Engineer: The target is ribosomal RNA small subunit methyltransferase E from Thioalkalivibrio: MRCPRLLLDANLAPGRRVELPPDLLRHAVSVLRLRDGAPCQVFDGRGSEHHARLILSGRRGGAVEIGAVAAAPTTPELPLRLLQGIARGDHMDLAIQKAVELGVGEIWPVLSARSRSAAAHRGLERKGAHWHGVLRAAAEQCGRNELPRLDPPRDFAQALADLPREGLRVLADPEGVPAGVWRCQEADASAGPVTLLVGPEGGLTSEERAQGRHAGFRGLRLGPRILRTETAAIAALTTLQLLYGDLR

The starting design is a 69-residue minibinder: GSSYMKKYSRYMFYYLMAIIKEAERKGIPYDDDFLRAAAREFLEYYFGDDGNEEALEETYEVLKELANQ

Folding the sequences together gives this model.
């Protein structure tokens, strides 16, 4: 990695000196071991990314001096939405982390019947804050300067009702069309976003799959083996990026 | 200290930090009851509810340490 990338939610106009929040300063100095004058890059999470220089002042002060644009906005070519059944901790964290790496534009956590429902419902505000942290860390590491949007959790029926009418709807489904024979129409992606639905660890119920089909979801089969939910998300997102997005 | 940080993955540590930062932002006092409830939520999210009082006490102590920073 040439220069470390720091997420700084501020106006990054060239020539400005922007004070670092204490947590970011500690990260830069203690974790990344940057010295006074060290080059870095800063991005605002909204598509702006600039060269910068760390300025340490005194015992506890630090800022960055904003320089020239360092990268163009990393807005993904494919508007891709993941409806992810809320899963147990490490599985959910991985699904989010990898979805960011694979260019997702939006993530909607979904409360489905086979989530660990009691656990999934407790502390949703704190879980949401945590998931935002996972998303930001993944964007920092993978080079995205525009953060995907992470929505508050929705009940399954509400998630289906809230989708825009236009666009391609895909369900990770063991009884769906095999990925190798999936037929892509050129208009699929240009008609709106591609929405992917992935169930939690226990999958979607047959009733939920039927509800998805009635809402226009087309089933995508990802091989003959049972996949963990994060693996299904990764595989399906990779497939969709290969068919419609930036893996073409 | 730093020995507890070696037990947690980076994202698990972020979860614990997010609890403290949210309480500070909202002005919620983080007394023992709050920290223990938060430790239980953390353990349930990552490991499920197994009633492990040793893990609860360890996580509570980490949260106390983070709250003092």
């Amino acid at each position: 990695m040439r220069c470390p990338r720091l997420l700084l939610d501020a106006n990054l106009a060239p020539g400005r000196r922007v004070e670092l929040p204490p947590d970011l300063l500690r990260h830069a100095v203690s974790v990344l071991r940057l010295r006074d004058g060290a080059p870095c890059q800063v991005f605002d999470g909204r598509g702006s990314e600039h060269h910068a220089r760390l300025i340490l002042s005194g015992r506890r002060g630090g800022a960055v001096e904003i320089g020239a644009v360092a990268a163009a906005p990393t807005t993904p070519e494919l508007p891709l939405r993941l409806l992810q059944g809320i899963a147990r901790g490490d599985h959910m964290d991985l699904a989010i982390q990898k979805a960011v790496e694979l260019g997702v534009g939006e993530i909607w956590p979904v409360l489905s019947a086979r989530s660990r429902s009691a656990a999934a419902h407790r502390g949703l505000e704190r879980k949401g804050a945590h998931w935002h942290g996972v998303l930001r860390a993944a964007a920092e590491q993978c080079g995205r300067n525009e953060l995907p949007r992470l929505d508050p959790p929705r009940d399954f029926a509400q998630a289906l009702a809230d989708l825009p009418r236009e666009g391609l709807r895909v369900l990770a489904d063991p009884e769906g069309v095999p990925a190798g024979v999936w037929r892509c129409q050129e208009a699929d992606a240009s008609a709106g976003p591609v929405t992917l639905l992935v169930g939690p660890e226990g999958g979607l119920t047959s009733e939920e799959r039927a509800q998805g089909r009635h809402a226009g979801f087309r089933g995508l089969r990802l091989g003959p083996r049972i996949l963990r939910t994060e693996t299904a998300a990764i595989a399906a997102l990779t497939t969709l990026q290969l068919l419609y997005g930036d893996l073409r | 200290g730093s020995s507890y940080m070696k037990k947690y993955s980076r994202y698990m540590f972020y979860y614990l930090m997010a609890i403290i930062k949210e309480a500070e932002r909202k002005g919620i006092p983080y007394d023992d009851d709050f920290l223990r409830a938060a430790a239980r939520e953390f353990l349930e999210y990552y490991f499920g509810d197994d009633g492990n009082e040793e893990a609860l006490e360890e996580t509570y102590e980490v949260l106390k340490e983070l709250a003092n920073q």

Where do they meet?

Analyst: All structures and binding outcomes here are computed, and none are measured. The binder's first two helices cover the target loop around G89 and the helical stretches carrying D93, Q97 and E125 to A137. Binder Y11, Y15, Y45 and Y46 supply aromatic contacts, while binder E41 and E44 form salt bridges with target R126 and R122, respectively.

Engineer: What does Y45W do in the binder's second helix?

Analyst: Predicted affinity is higher. Tryptophan gives up tyrosine's hydrogen bonds to target D93 and W131, but keeps the backbone hydrogen bond to G89 and adds packing against R88, A119 and A120. The broader ring probably fills this site better. Binder M12 and Y15 also gain contacts, and W45 enters the parent sequence.

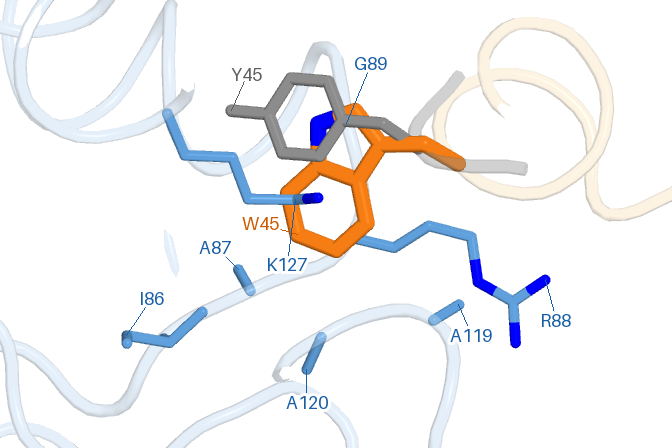
Y45W beside target R88, G89, A119 and K127, with the old side chain gray, the new one orange and target residues blue. Dashes in these pictures mark polar contacts in a single prediction; the text follows the consensus of the predictions, so the two can differ.

Engineer: What about E41Y/Y46K?

Analyst: That variant scores far below the parent sequence. Binder E41 pairs with target R126, and Y46 hydrogen-bonds to target D93 and H130. The variant cannot be placed reliably, so its contacts are unknown, and this pair alone cannot separate the substitutions.

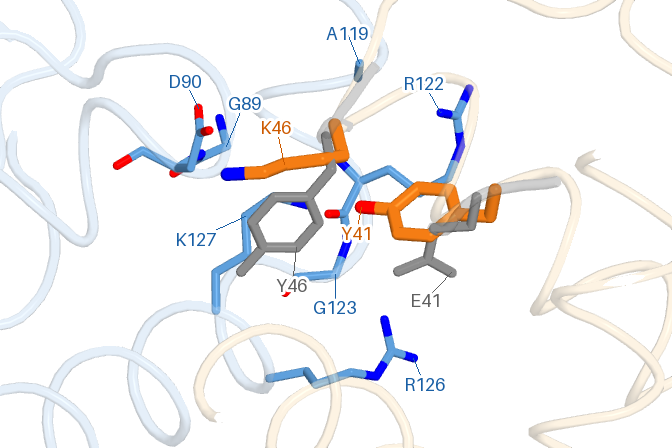
E41Y/Y46K laid onto the earlier design's pose, near target G89, D90, R122 and R126.

Engineer: And Y46K alone?

Analyst: Predicted affinity is again much lower, with no dependable pose, so this substitution suffices for a large loss. Lysine might seem suited to target D90 and D93, but its charge apparently cannot replace tyrosine's ring and hydroxyl.

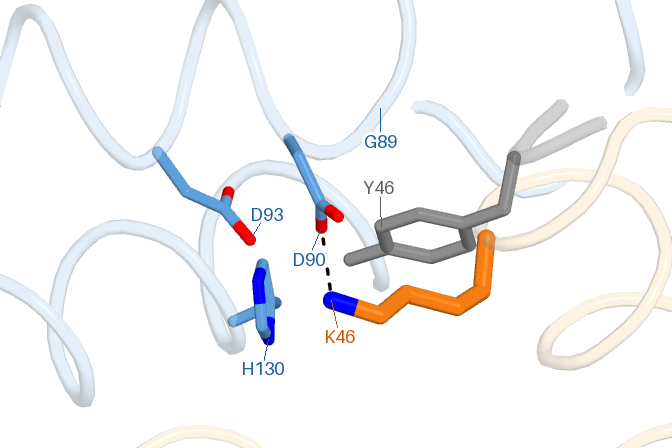
Y46K with target G89, D90, D93 and H130.

Engineer: How does the shorter acid in E44D fare?

Analyst: It is predicted to be harmless, with no clear gain. Aspartate retains both the contact with target A119 and the salt bridge to R122, suggesting that either length serves. The parent sequence keeps E44.

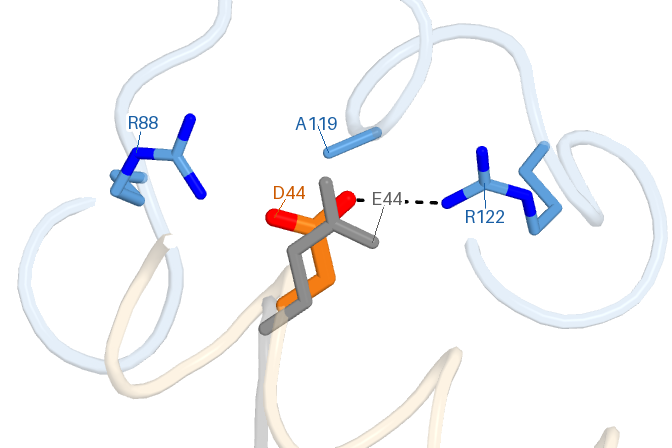
E44D near target R88, A119 and R122.

Engineer: In the first helix, what happens with Y15Q?

Analyst: It gives a much poorer predicted binder. Binder Y15 lies against target R126, K127 and H130. The variant's placement is uncertain, but glutamine plausibly lacks the flat surface needed to cover those side chains.

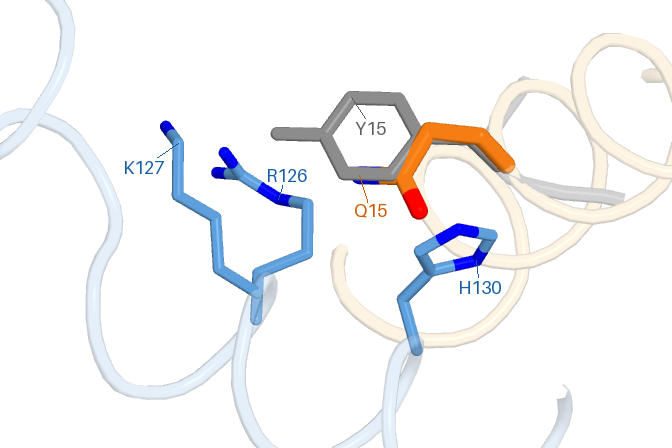
Y15Q overlaid on the earlier design's pose, with target R126, K127 and H130.

Engineer: And Y15S/W45Y?

Analyst: The pair is far inferior by the score and has no trustworthy pose. It removes the ring at binder position 15 and reverses the earlier tryptophan substitution, so lost packing at either position could contribute.

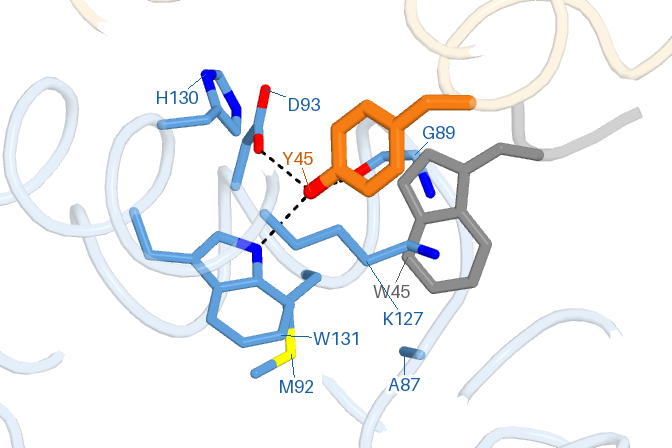
The W45Y substitution among target G89, D93, K127, H130 and W131.

Engineer: What about Y15L/E41Y?

Analyst: Predicted affinity is far lower, and the binding geometry is unresolved. Leucine is hydrophobic but may not reproduce tyrosine's fit against target H130. Binder position 41 also loses its charge, so neither substitution can be singled out.

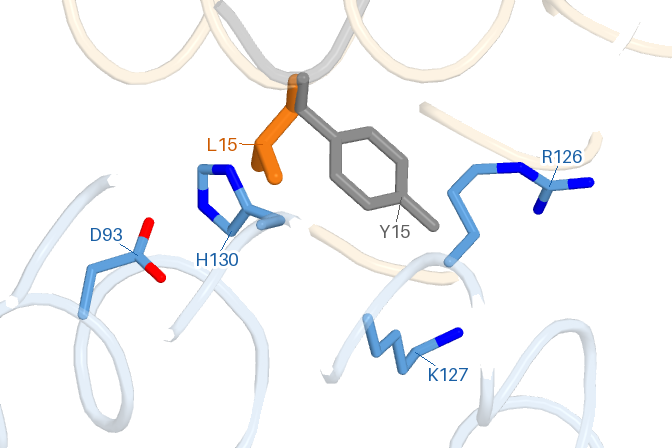
Y15L superimposed on the earlier design's pose, beside target D93, R126, K127 and H130.

Engineer: What if both acids become neutral, with E41T/E44Q?

Analyst: That is predicted to be very harmful. In the parent sequence they pair with target R126 and R122. No reliable pose emerges, but the result suggests that this basic patch favors some negative charge opposite it.

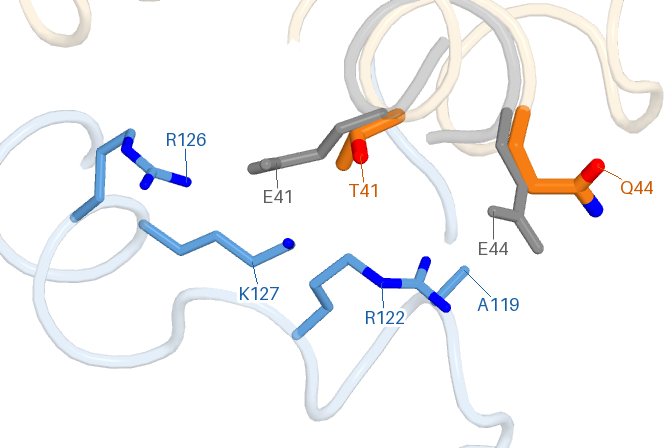
E41T/E44Q laid onto the earlier design's pose, near target A119, R122, R126 and K127.

Engineer: How does M12Q/E41D compare?

Analyst: It scores above the parent sequence, and both substitutions are carried forward. Where methionine rests against target D90, binder Q12 makes a hydrogen bond. Meanwhile D41 only grazes target R122 and R126, giving up glutamate's salt bridge. The new hydrogen bond is a plausible benefit, though neither substitution is isolated.

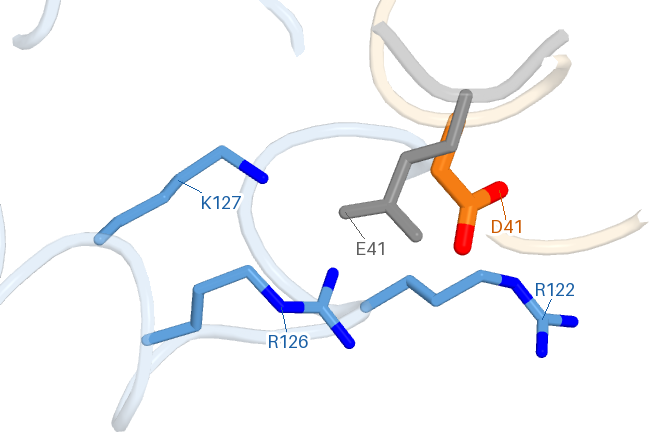
E41D with target R122, R126 and K127.

Engineer: What does removing the hydroxyl with Y46F do?

Analyst: Predicted affinity is much lower. Phenylalanine still sits against target G89 and D90, but the hydrogen bonds to D93 and H130 disappear, along with the D93 packing. That points to the hydroxyl as a key part of this anchor.

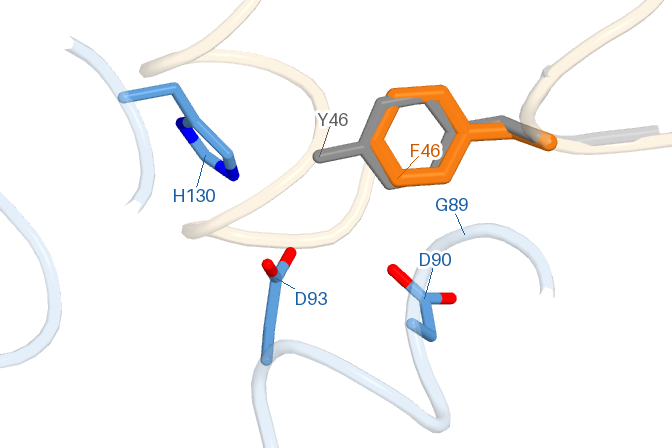
Y46F beside target G89, D90, D93 and H130.

Engineer: And next door, F47M?

Analyst: It is inferior by the score. Both side chains make only marginal contact with target R88, so the interface contacts do not explain the loss.

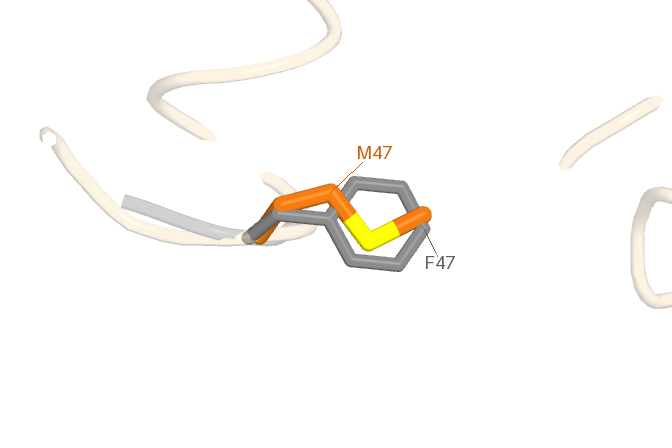
F47M, with no target residue close enough to be drawn.

Engineer: What about I19S in the first helix?

Analyst: It scores about level with the parent sequence, which keeps I19. Serine largely loses isoleucine's packing against target R126, and binder Y15 loses its contact with target K127. Those contacts appear dispensable here.

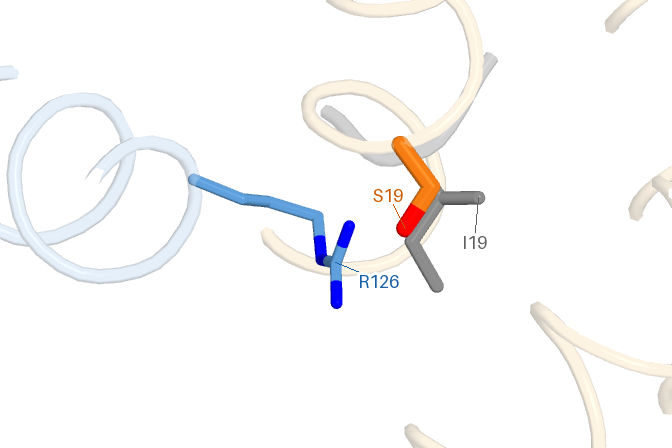
I19S beside target R126.

Engineer: How does Y11R/I19L fare?

Analyst: It is a far poorer predicted binder, with no reliable placement. Binder Y11 lies across target D93, Q97, V134 and A137 and hydrogen-bonds to Q97. Arginine may suit that partly nonpolar surface badly, although a contribution from I19L cannot be excluded.

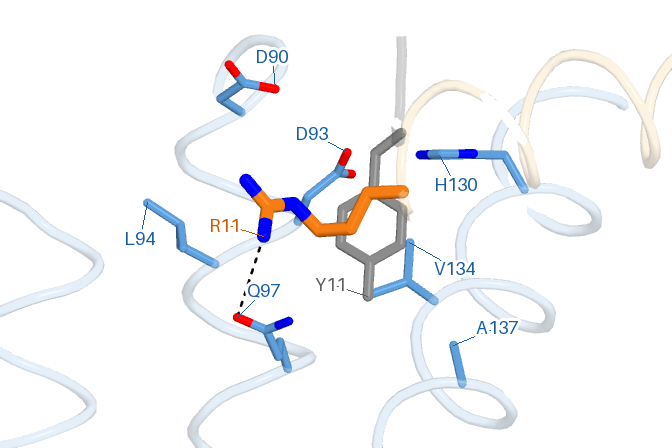
Y11R among target D93, Q97, V134 and A137.

Engineer: And K21N/W45T?

Analyst: This variant scores far below the parent sequence. Binder T45 keeps the backbone hydrogen bond to target G89 but loses tryptophan's packing along that loop and against A119 and K127. Binder N21 trades a salt bridge with target D23 for simple contact and a hydrogen bond to target R26, and other first-helix contacts shift. Losing the large ring is a likely cause, though the pair cannot prove it.

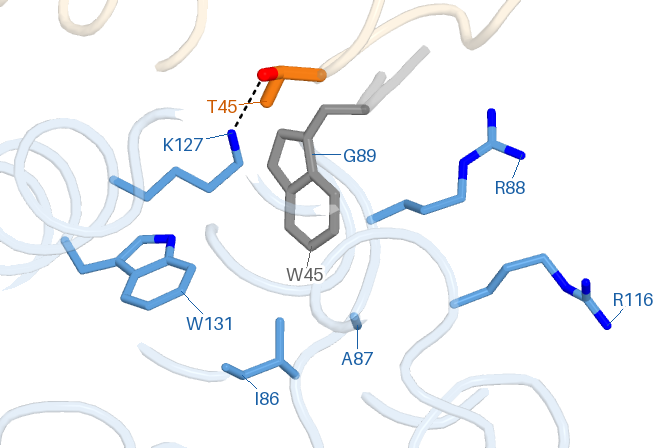
W45T near target A87, R88, G89 and K127.

Engineer: What happens with Q12F?

Analyst: It is predicted to be strongly harmful, and the pose is uncertain. Phenylalanine cannot make glutamine's hydrogen bond to target D90, and a rigid, bulky ring may fit beside that acid less easily than flexible glutamine or methionine.

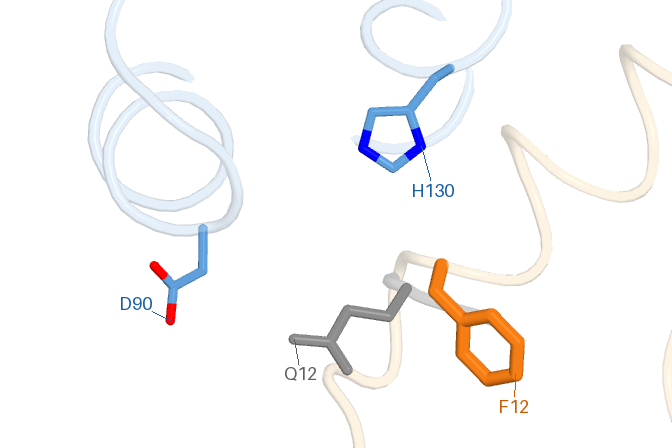
Q12F with target D90 and H130.

Engineer: What about introducing an acid with I19D?

Analyst: Predicted affinity is lower. Binder D19 gains a salt bridge to target R126, and D41 gains one to target K127, but binder E22 loses its packing and salt bridge with R126. Although E22 also escapes the like charge of target E125, the new acid may simply compete for an arginine that already has a partner.

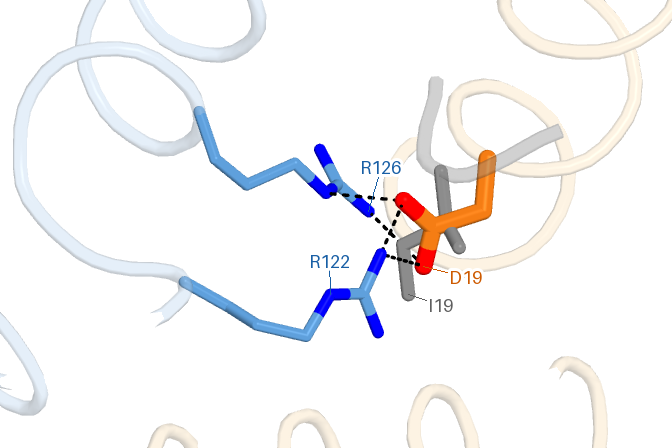
I19D near target R122 and R126.

Engineer: And A18E?

Analyst: It is superior by the score and joins the parent sequence. Alanine has no consistent target contact, whereas binder E18 reaches target A129. A salt bridge between binder R25 and target E125 is lost. The benefit may come from added reach, since E18 shows no charge pairing with the target.

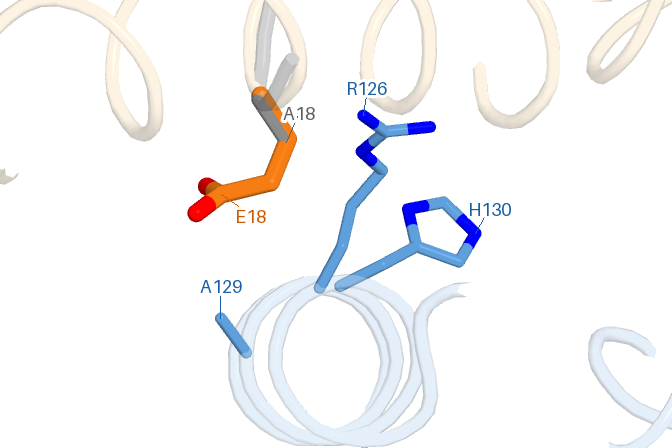
A18E beside target R126, A129 and H130.

Engineer: Which design comes out best overall?

Analyst: The one carrying M12Q/A18E/E41D/Y45W, which scores far above the start and has a confidently predicted interface: GSSYMKKYSRYQFYYLMEIIKEAERKGIPYDDDFLRAAARDFLEWYFGDDGNEEALEETYEVLKELANQ

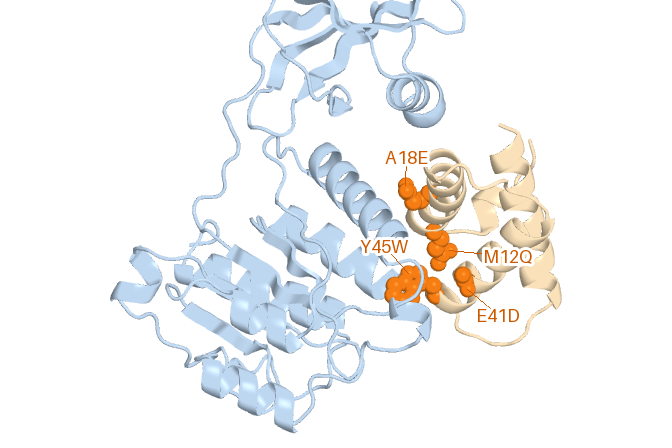
The whole final complex, with the target pale blue, the binder pale orange and side chains that differ from the start as orange spheres.

Engineer: So what does this target want from a binder?

Analyst: The predictions favor an aromatic core with well-placed hydrogen bonds. On the binder's second helix, that means tryptophan at 45 against the target's A87 to G89 loop, and tyrosine at 46 with its hydroxyl reaching target D93 and H130. On the first, they favor Y15 against target R126 and H130, and probably Y11 against Q97 and V134.

Around that core, they favor glutamine at binder position 12 facing target D90, glutamate at 18 reaching target A129, and acids at 41 and 44, both paired with target R122 in the final model. Position 44 accepts either acid, and 19 tolerates serine. The predictions argue against replacing the core rings with nonaromatic side chains, removing the Y46 hydroxyl, neutralizing both second-helix acids, or placing phenylalanine at 12, aspartate at 19 or methionine at 47.